The target is CST complex subunit STN1 from Kickxellaceae, possibly a single domain of it: MNLNNQPCKRPLSDWGLDPMFWTCAKLFIGDLHAALPSESASAFFIGNQHIIRSAEVVGVLVSVDTRSSKMTTYHVDDGTGVILCVCFASQDEEYSQMPYQNYELGTMVCVEGRLTTYREERQVVVRAIKPVDPDYELVGWLERLSLRKFLATSPF

The starting design is an 81-residue minibinder: PDYQRVLELLEQVLEESKDDKDKPARAILRNVAKTLRRMFEEGSRDERRYRYLGEIVKGTLELSDSEKNKRRAQEVKRILQ

The predicted pose of the binder on its target:
């Protein structure tokens, strides 16, 4: 049941024609790890020739590292995988006020940000992180299943 | 809705796929089964949560490459109606 990820055959200049290019994709962490690298360091192929740059994950916070004054790192586990989320202190002012919140381990969080690969590790550069009600997890899974169906069945 | 039957179908799927460990779909289904079992043991009457779990099972199985699992997804659909 994994997505059969296929590279987009269109040139990079056309990738903006895919609505997914402009969307913060609500996906499972396992799918983020499986997304294919593209010729752009900031874009990934997923499903039937779609292109994503940003993702939103919902899961349990399993690590927080605040030892650096320049960044906070988190690991988030949604049951399908674990992904590193990095929040830089020098990000856009609108989002910079969030990096310094100390969430307790085990908190359910919603993280959105840009998908990247750094030293062969898939990770999210955080734009926003917030705690969410545990009931949000089930609704979030339904939303992610719906997007997976679209990505698998509707080509770009 | 007969959520015990949903759990039975789910357990059949999990048994048949035990060699496909570490796949996202199997991880989803395993977590749903654990949650359903816990809710039954506790006597939970949280109908909204039962329905969400059933919809997750249906949505996961309908994308399977297995025709058997697609038929199970249709059975779950009927149970949820």
């Amino acid at each position: 049941m994994n997505l059969n990820n296929q590279p987009c055959k269109r040139p990079l200049s056309d990738w903006g024609l895919d609505p997914m290019f402009w969307t913060c994709a609500k996906l499972f962490i396992g799918d983020l790890h499986a997304a294919l690298p593209s010729e752009s360091a900031s874009a990934f192929f997923i499903g039937n020739q779609h292109i994503i740059r940003s993702a939103e994950v919902v899961g349990v916070l399993v690590s927080v590292d605040t030892r650096s004054s320049k960044m906070t790192t988190y690991h988030v586990d949604d049951g399908t995988g674990v992904i590193l989320c990095v929040c830089f202190a020098s990000q856009d002012e609108e989002y910079s006020q969030m990096p310094y919140q100390n969430y307790e381990l085990g908190t359910m969080v919603c993280v959105e940000g840009r998908l990247t690969t750094y030293r062969e590790e898939r990770q999210v550069v955080v734009r926003a992180i917030k705690p969410v009600d545990p009931d949000y997890e089930l609704v979030g899974w339904l939303e992610r299943l719906s997007l997976r169906k679209f990505l698998a069945t509707s080509p770009f | 809705p007969d959520y015990q039957r949903v759990l039975e179908l789910l357990e059949q799927v999990l048994e048949e796929s035990k060699d496909d460990k570490d796949k996202p779909a199997r991880a989803i289904l395993r977590n749903v089964a654990k949650t359903l079992r816990r809710m039954f043991e506790e006597g939970s009457r949280d109908e909204r949560r039962y329905r969400y779990l059933g919809e997750i099972v249906k949505g996961t199985l309908e994308l399977s490459d297995s025709e058997k699992n697609k038929r199970r997804a249709q059975e779950v659909k009927r149970i949820l109606q």

The site centres on a helical stretch of the target, where L138, V139, W141, L142 and L145 form a hydrophobic surface. Acidic D135 and E137 sit toward one end, and basic R148 and K149 toward the other. Nearby are the target's G30 and D31 and its loop residues M1, N2, F28, G79 and T80. The binder meets all this with its second and third helices. Every structure and binding outcome here is computed, not measured in a lab. Each mutant is built on the running best, initially the starting design, and compared with it.

The first mutant is L63D, in binder helix 3, where the leucine rests against the target's K149. The prediction flags a possible affinity loss. The mutant gets no reliable placement on the target, so its contacts are unknown. Aspartate beside lysine looks attractive on paper, but the starting interface may depend on the leucine's packing.

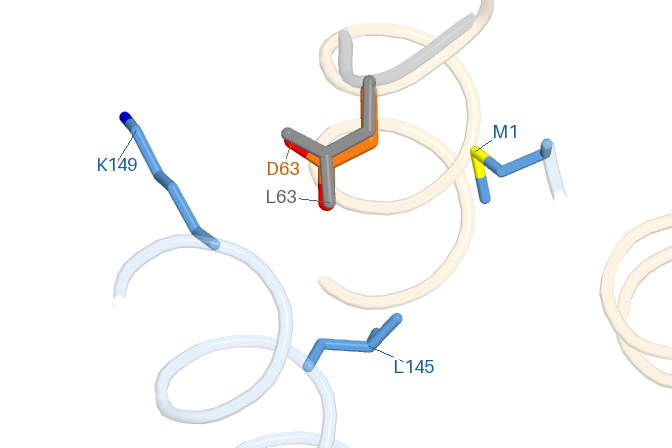
L63D overlaid on the earlier pose near M1, L145 and K149, with the old side chain gray, the new one orange and target residues blue. Dashes in these pictures mark polar contacts in a single prediction; the text counts only contacts that most of the models share.

L63Y puts an aromatic ring at the same spot beside the target's K149. Here is the call: predicted binding is down, again with no trustworthy bound arrangement. Since a small acid and a large ring both fall short, leucine's shape may matter in this starting design. L63 stays.

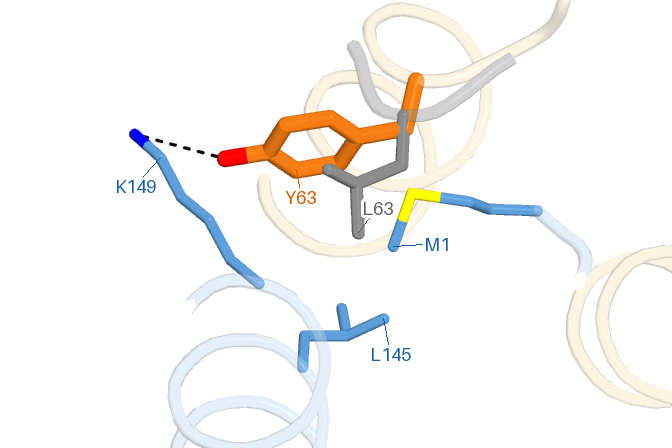
L63Y with the target's M1, L145 and K149.

Y50L changes a helix 3 tyrosine that has no consistent contact with the target. With this mutation, the binder's modelled hold is essentially unchanged. The leucine does not engage the target either, which probably explains the tolerance. The mutation is not kept.

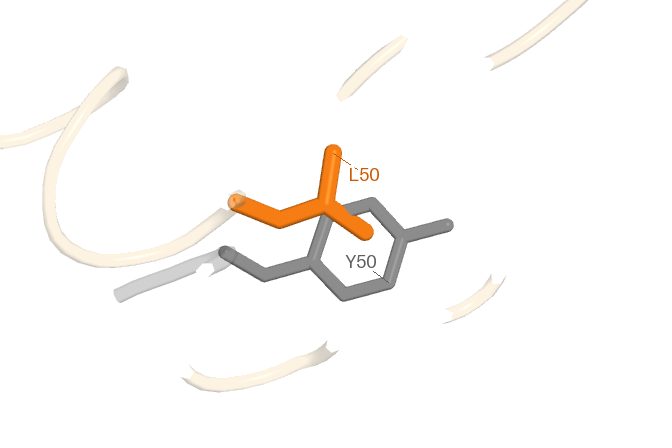
Y50L, with no target residue close enough to draw.

A27L/I56L/E62Q spans both binding helices. The binder's A27 touches the target's T80, I56 lies against W141, L142 and L145, and E62 forms a salt bridge with K149. The computed flag is a possible loss of affinity, and the trio is dropped. No dependable complex emerges. Crowding at 27, altered branching at 56 or the missing charge at 62 could each be responsible.

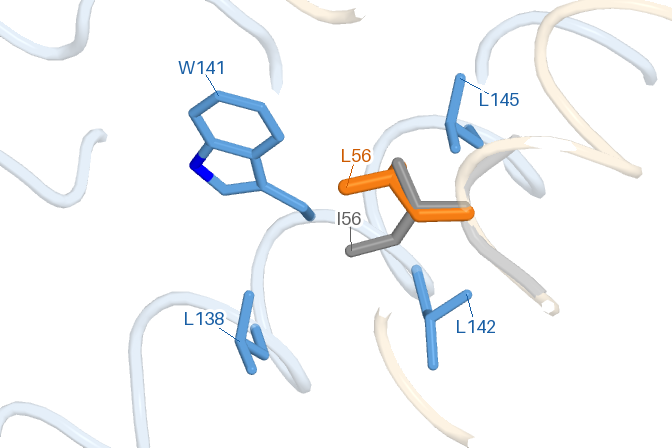
I56L overlaid on the earlier pose, with the target's L138, W141, L142 and L145.

N31D alters a helix 2 asparagine that leans on the target's W141. The call is that predicted binding goes down, so N31 remains. The mutant cannot be placed with confidence. Aspartate is nearly the same shape as asparagine, which suggests that the trouble is a negative charge beside the tryptophan ring.

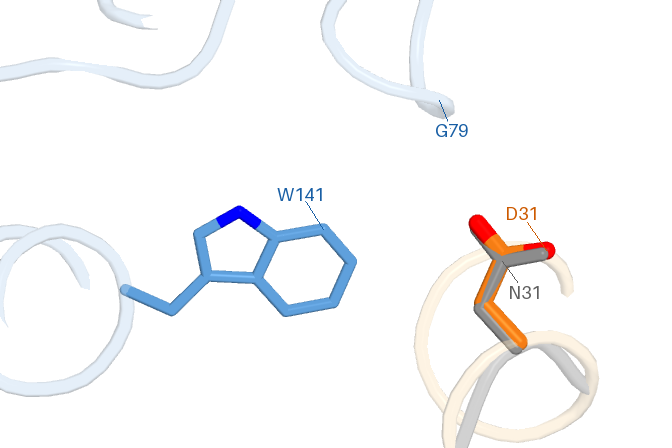
N31D overlaid on the earlier pose, with the target's G79 and W141.

I28W/L53Y/L63Q replaces three aliphatic side chains. The binder's I28 nestles among the target's F28, T80 and W141, while L53 meets L138 and L63 meets K149. With these mutations, the predicted hold loosens, and none is kept. How this mutant would sit is uncertain. The rings may be too bulky for their spaces, but their effect cannot be separated from that of losing L63.

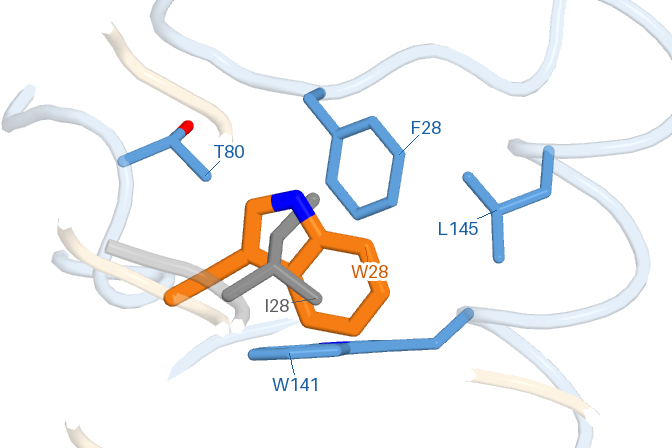
I28W overlaid on the earlier pose, with the target's F28, T80, W141 and L145.

E55V/T60H/E62W lies wholly in helix 3. The binder's E55 grazes the target's L142, T60 touches M1, and E62 pairs with K149. The prediction flags a possible drop in affinity, leaving the starting design as the running best. Without a credible bound structure, the lost salt bridge and the added bulk are only candidate explanations.

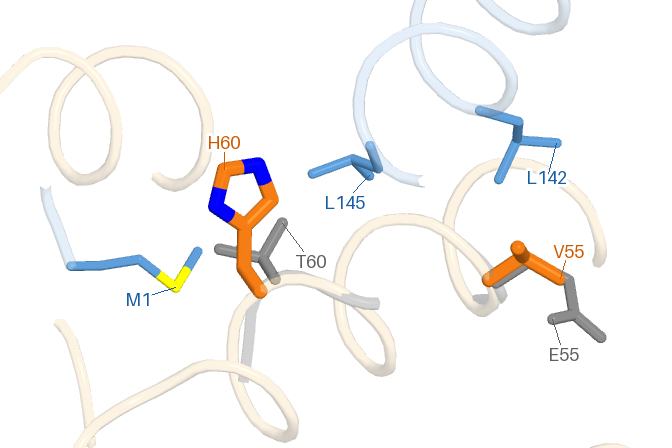
T60H and E55V overlaid on the earlier pose, with the target's M1, L142 and L145.

Y52L changes a helix 3 tyrosine that lies across the target's L138, V139 and L142. Here is the call: predicted binding is up, by a lot. The leucine rests on L138 alone, and the binder's R49 loses its salt bridge with the target's D135, so the contacts do not explain the gain. Perhaps a smaller, wholly nonpolar side chain lets the helices settle together more comfortably. Y52L becomes the running best.

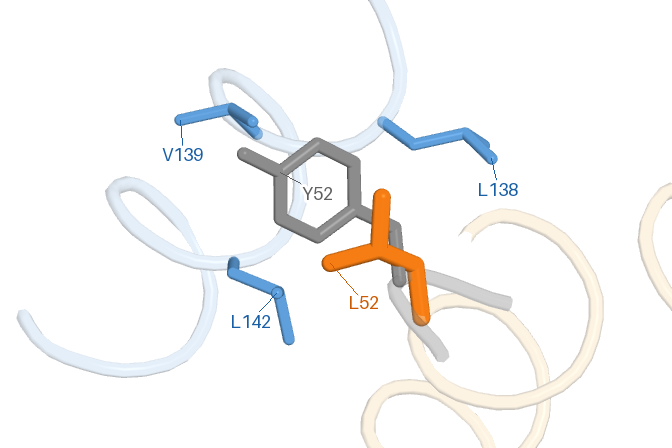
Y52L with the target's L138, V139 and L142.

P24V sits early in helix 2, where the proline touches the target's N2 and G30 in the running best. With P24V, the modelled hold tightens greatly. The valine tucks against the target's F28, G30, D31, T80 and R148. The binder's D22 now meets the target's M1 and hydrogen bonds to the backbone of N2, while its A25 and L63 let go of the target's M1 and R148, respectively. Valine plausibly fills this corner better, and removing proline's constraint may help the neighbouring loop adjust. P24V is carried forward.

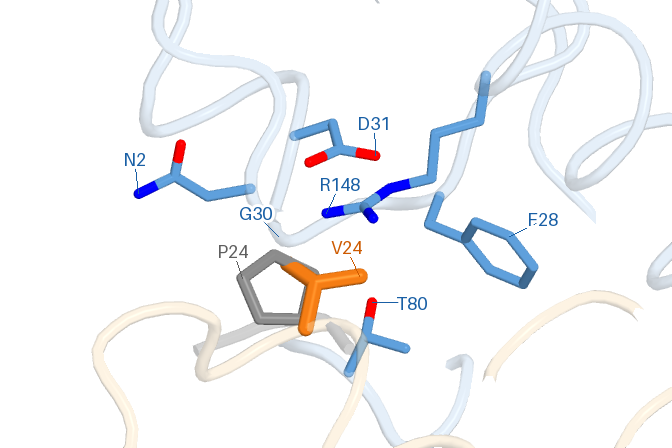
P24V with the target's N2, F28, G30, D31, T80 and R148.

R49I/L52Y/I56W reworks the middle of the interface. All three binder residues touch the target's L138, with L52 also reaching V139 and I56 reaching W141, L142 and L145. The computed flag is a possible large affinity loss, and the set is discarded. No convincing binding mode is found. Restoring tyrosine undoes an earlier gain and tryptophan may overfill position 56, though this mutant isolates neither.

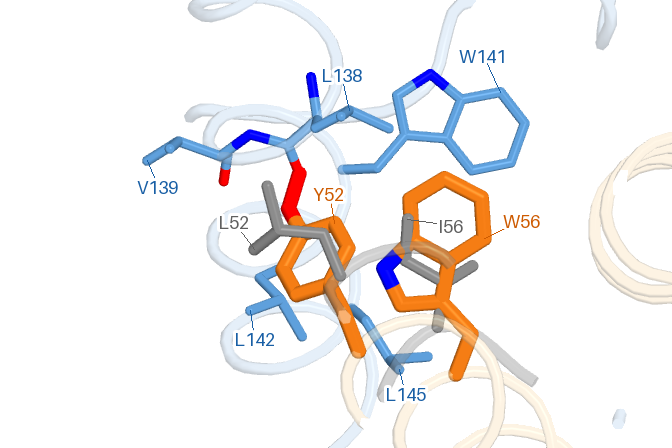
I56W and L52Y with the target's L138, V139, W141, L142 and L145.

L63D returns, now on the P24V/Y52L background, where the leucine contacts the target's M1 and K149. The call is that predicted binding is flat. The aspartate keeps those contacts and adds a salt bridge to K149 and a backbone-to-backbone hydrogen bond with M1. The binder's E62 gives up its own bridge to K149, while its R48 gains one with the target's D135. The mutation is not kept, but it shows that context matters: an interface better anchored elsewhere can apparently absorb a change that hurts the starting design.

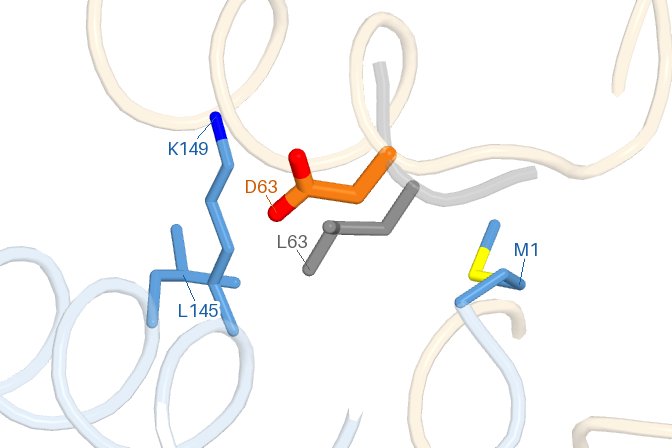
L63D with the target's M1, L145 and K149.

T35K/G59Q/L63D combines that swap with two others. The binder's T35, in helix 2, has no stable target contact, G59 in helix 3 only brushes the target's L145, and L63 lies against M1 and K149. With this trio, the predicted hold tightens, making it the running best.

K35 forms a salt bridge with the target's E137 and leans on L138, Q59 covers L145, and D63 pairs with K149 in place of E62. The binder's R48 bridges to the target's D135 and R49 hydrogen bonds to the backbone of P134. Against that, the binder's D46 comes close to the like-charged D135, N31 loses a hydrogen bond to the G79 backbone, and I56 leaves L145. Since L63D alone is neutral, the longer reach at 35 or 59 probably contributes, but neither can claim the credit individually.

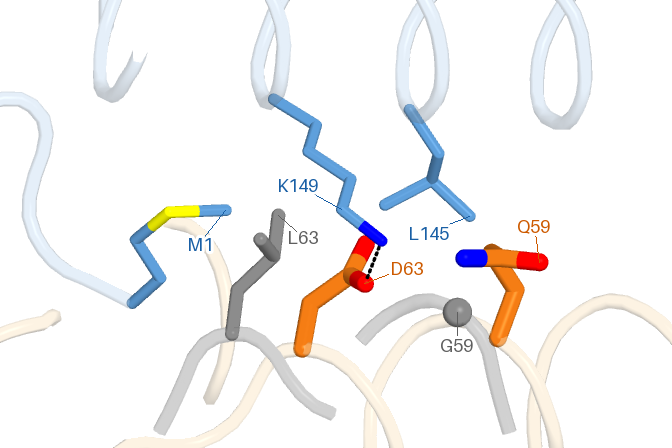
L63D and G59Q with the target's M1, L145 and K149.

R48Y replaces the helix 3 arginine that pairs with the target's D135. The prediction flags this as possibly neutral for affinity, and R48 stays. The tyrosine rests against D135 without a charge pair. Either that packing compensates, or the salt bridge is worth little, as is common for bridges exposed to water.

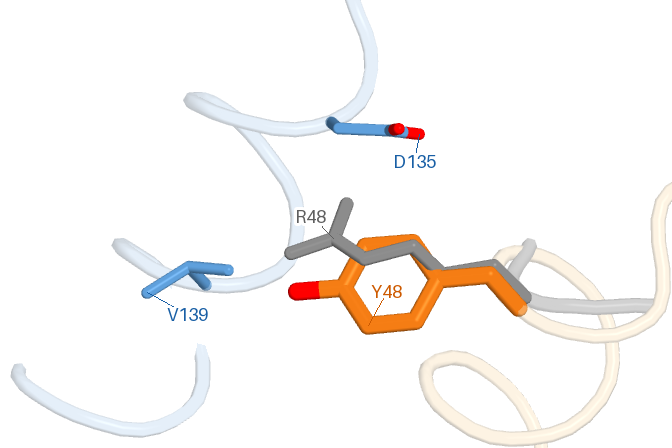
R48Y with the target's D135 and V139.

N31M revisits the binder's asparagine beside the target's W141. Here is the call: computed binding is flat, and the mutation is left behind. Methionine touches the target's G79 and W141, the binder's K35 also reaches W141, and R49 loses its hydrogen bond to the target's P134. Taken with N31D, this suggests the position accepts neutral side chains more readily than an acid, although the backgrounds differ.

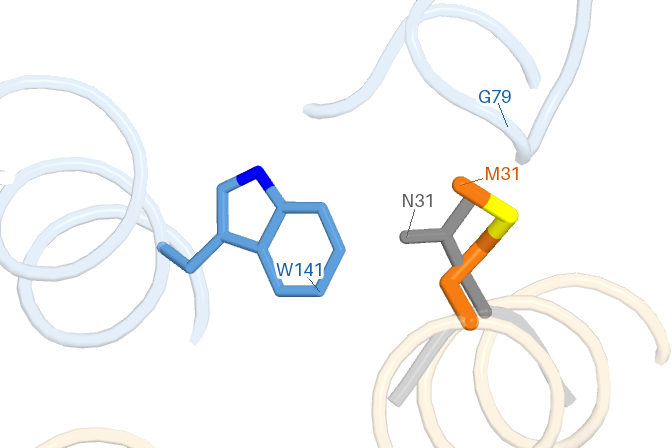
N31M with the target's G79 and W141.

V32W enlarges a helix 2 valine that only skims the target's W141. With V32W, the modelled hold loosens sharply, so valine stays. The tryptophan does reach the target's L138 and W141, but the binder loses K35's packing against L138, D22's against M1, and R49's hydrogen bond to P134. The ring may act as a wedge, making local contact while disturbing both ends of the interface.

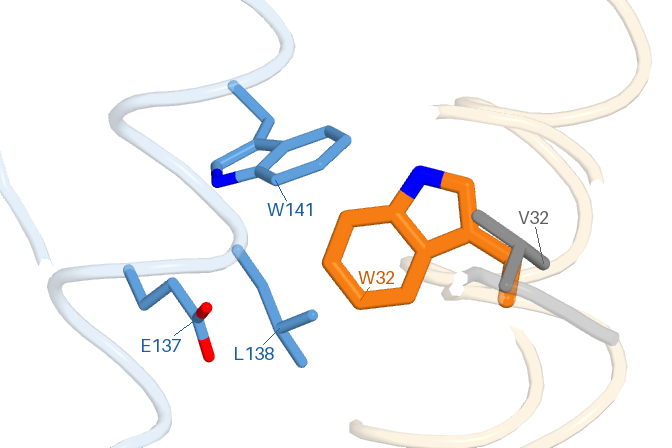
V32W with the target's E137, L138 and W141.

A27G removes the helix 2 methyl group that sits against the target's T80. The computed flag is that affinity may well be unaffected. Glycine makes only glancing contact with the target's G79 and T80, so the methyl seems to contribute little. The running best keeps its alanine.

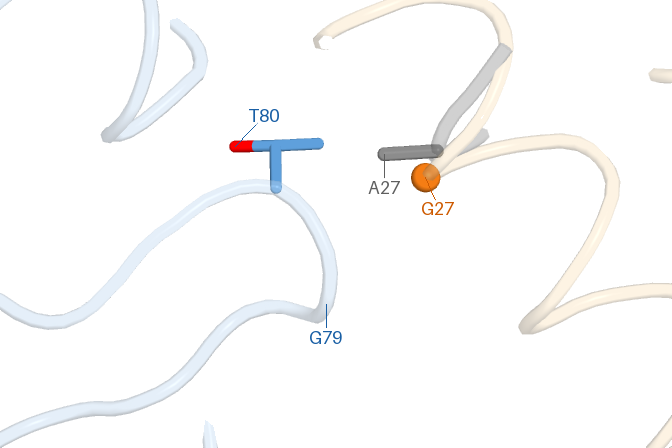
A27G with the target's G79 and T80.

D22H/R48M/I56M changes three separate regions. The binder's loop residue D22 lies against the target's M1 and N2, hydrogen bonds to their backbone and forms a salt bridge with R148. R48 pairs with the target's D135, and I56 contacts L138, W141 and L142. The call is that predicted binding is far down, and the set is rejected.

Neither H22 nor M48 keeps a lasting contact, and M56 trades L138 for L145. The binder's I28, L52 and Q59 lose the target's W141, V139 and L145, respectively, though K35 gains W141. Because R48Y gives up the same salt bridge without apparent cost, suspicion falls more on positions 22 and 56, but neither is tested alone.

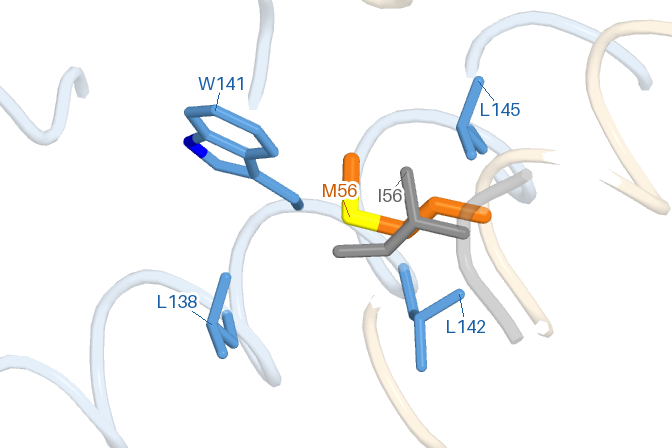
I56M with the target's L138, W141, L142 and L145.

D63E lengthens the helix 3 acid that touches the target's M1 and pairs with K149. With D63E, the expected hold is about the same, and D63 stays. Glutamate preserves those contacts and adds a backbone-to-backbone hydrogen bond with M1, while the binder's Q59 slips off the target's L145. The flexible lysine can probably accommodate either acid.

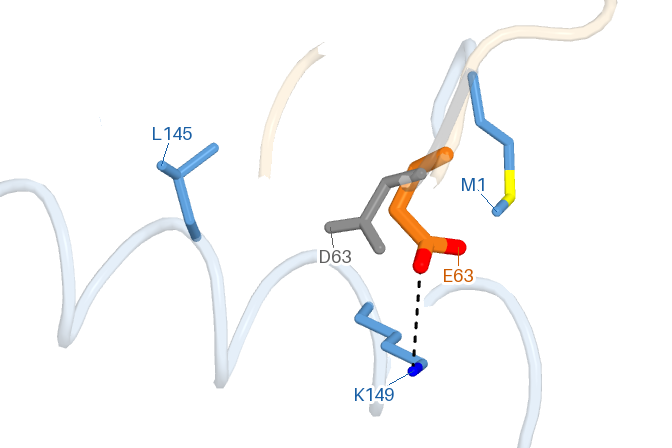
D63E with the target's M1, L145 and K149.

The best design overall is P24V/T35K/Y52L/G59Q/L63D, which has a confidently modelled interface and is predicted to bind far better than the start: PDYQRVLELLEQVLEESKDDKDKVARAILRNVAKKLRRMFEEGSRDERRYRLLGEIVKQTLEDSDSEKNKRRAQEVKRILQ

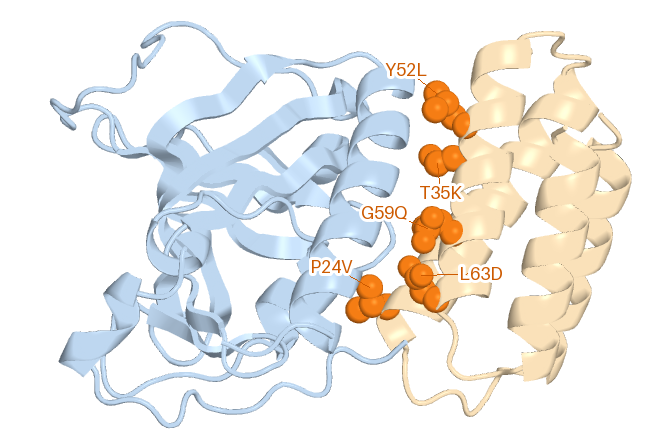
The whole final complex, with the target pale blue, the binder pale orange and the side chains that differ from the start shown as orange spheres.

So what does this target want? The predictions favor a core of modestly sized aliphatic side chains. The clearest evidence is for valine at binder position 24, against the target's F28, T80 and their neighbours, and for leucine over tyrosine at 52, against L138. The binder's I28, L53 and I56 complete that core around the target's L138, W141 and L142, though they are only ever mutated in combinations.

Around the core, the predictions favor polar side chains that complement the target. The best design has D22 by the target's N-terminus and R148, K35 by E137, Q59 over L145, and arginines at 48 and 49 by D135, although no single one of these is shown to be essential. With V24 and L52 in place, there is some latitude: position 63 takes leucine or either acid, 48 takes tyrosine, 31 takes methionine and 27 takes glycine.

The main thing the predictions discourage is aromatic bulk in the middle of the interface, clearly at binder positions 32 and 52 and possibly at 28, 53 and 56. They also disfavor proline at 24 and aspartate at 31, beside the target's W141. On this surface, a side chain that fits appears to be worth more than one that simply covers more ground.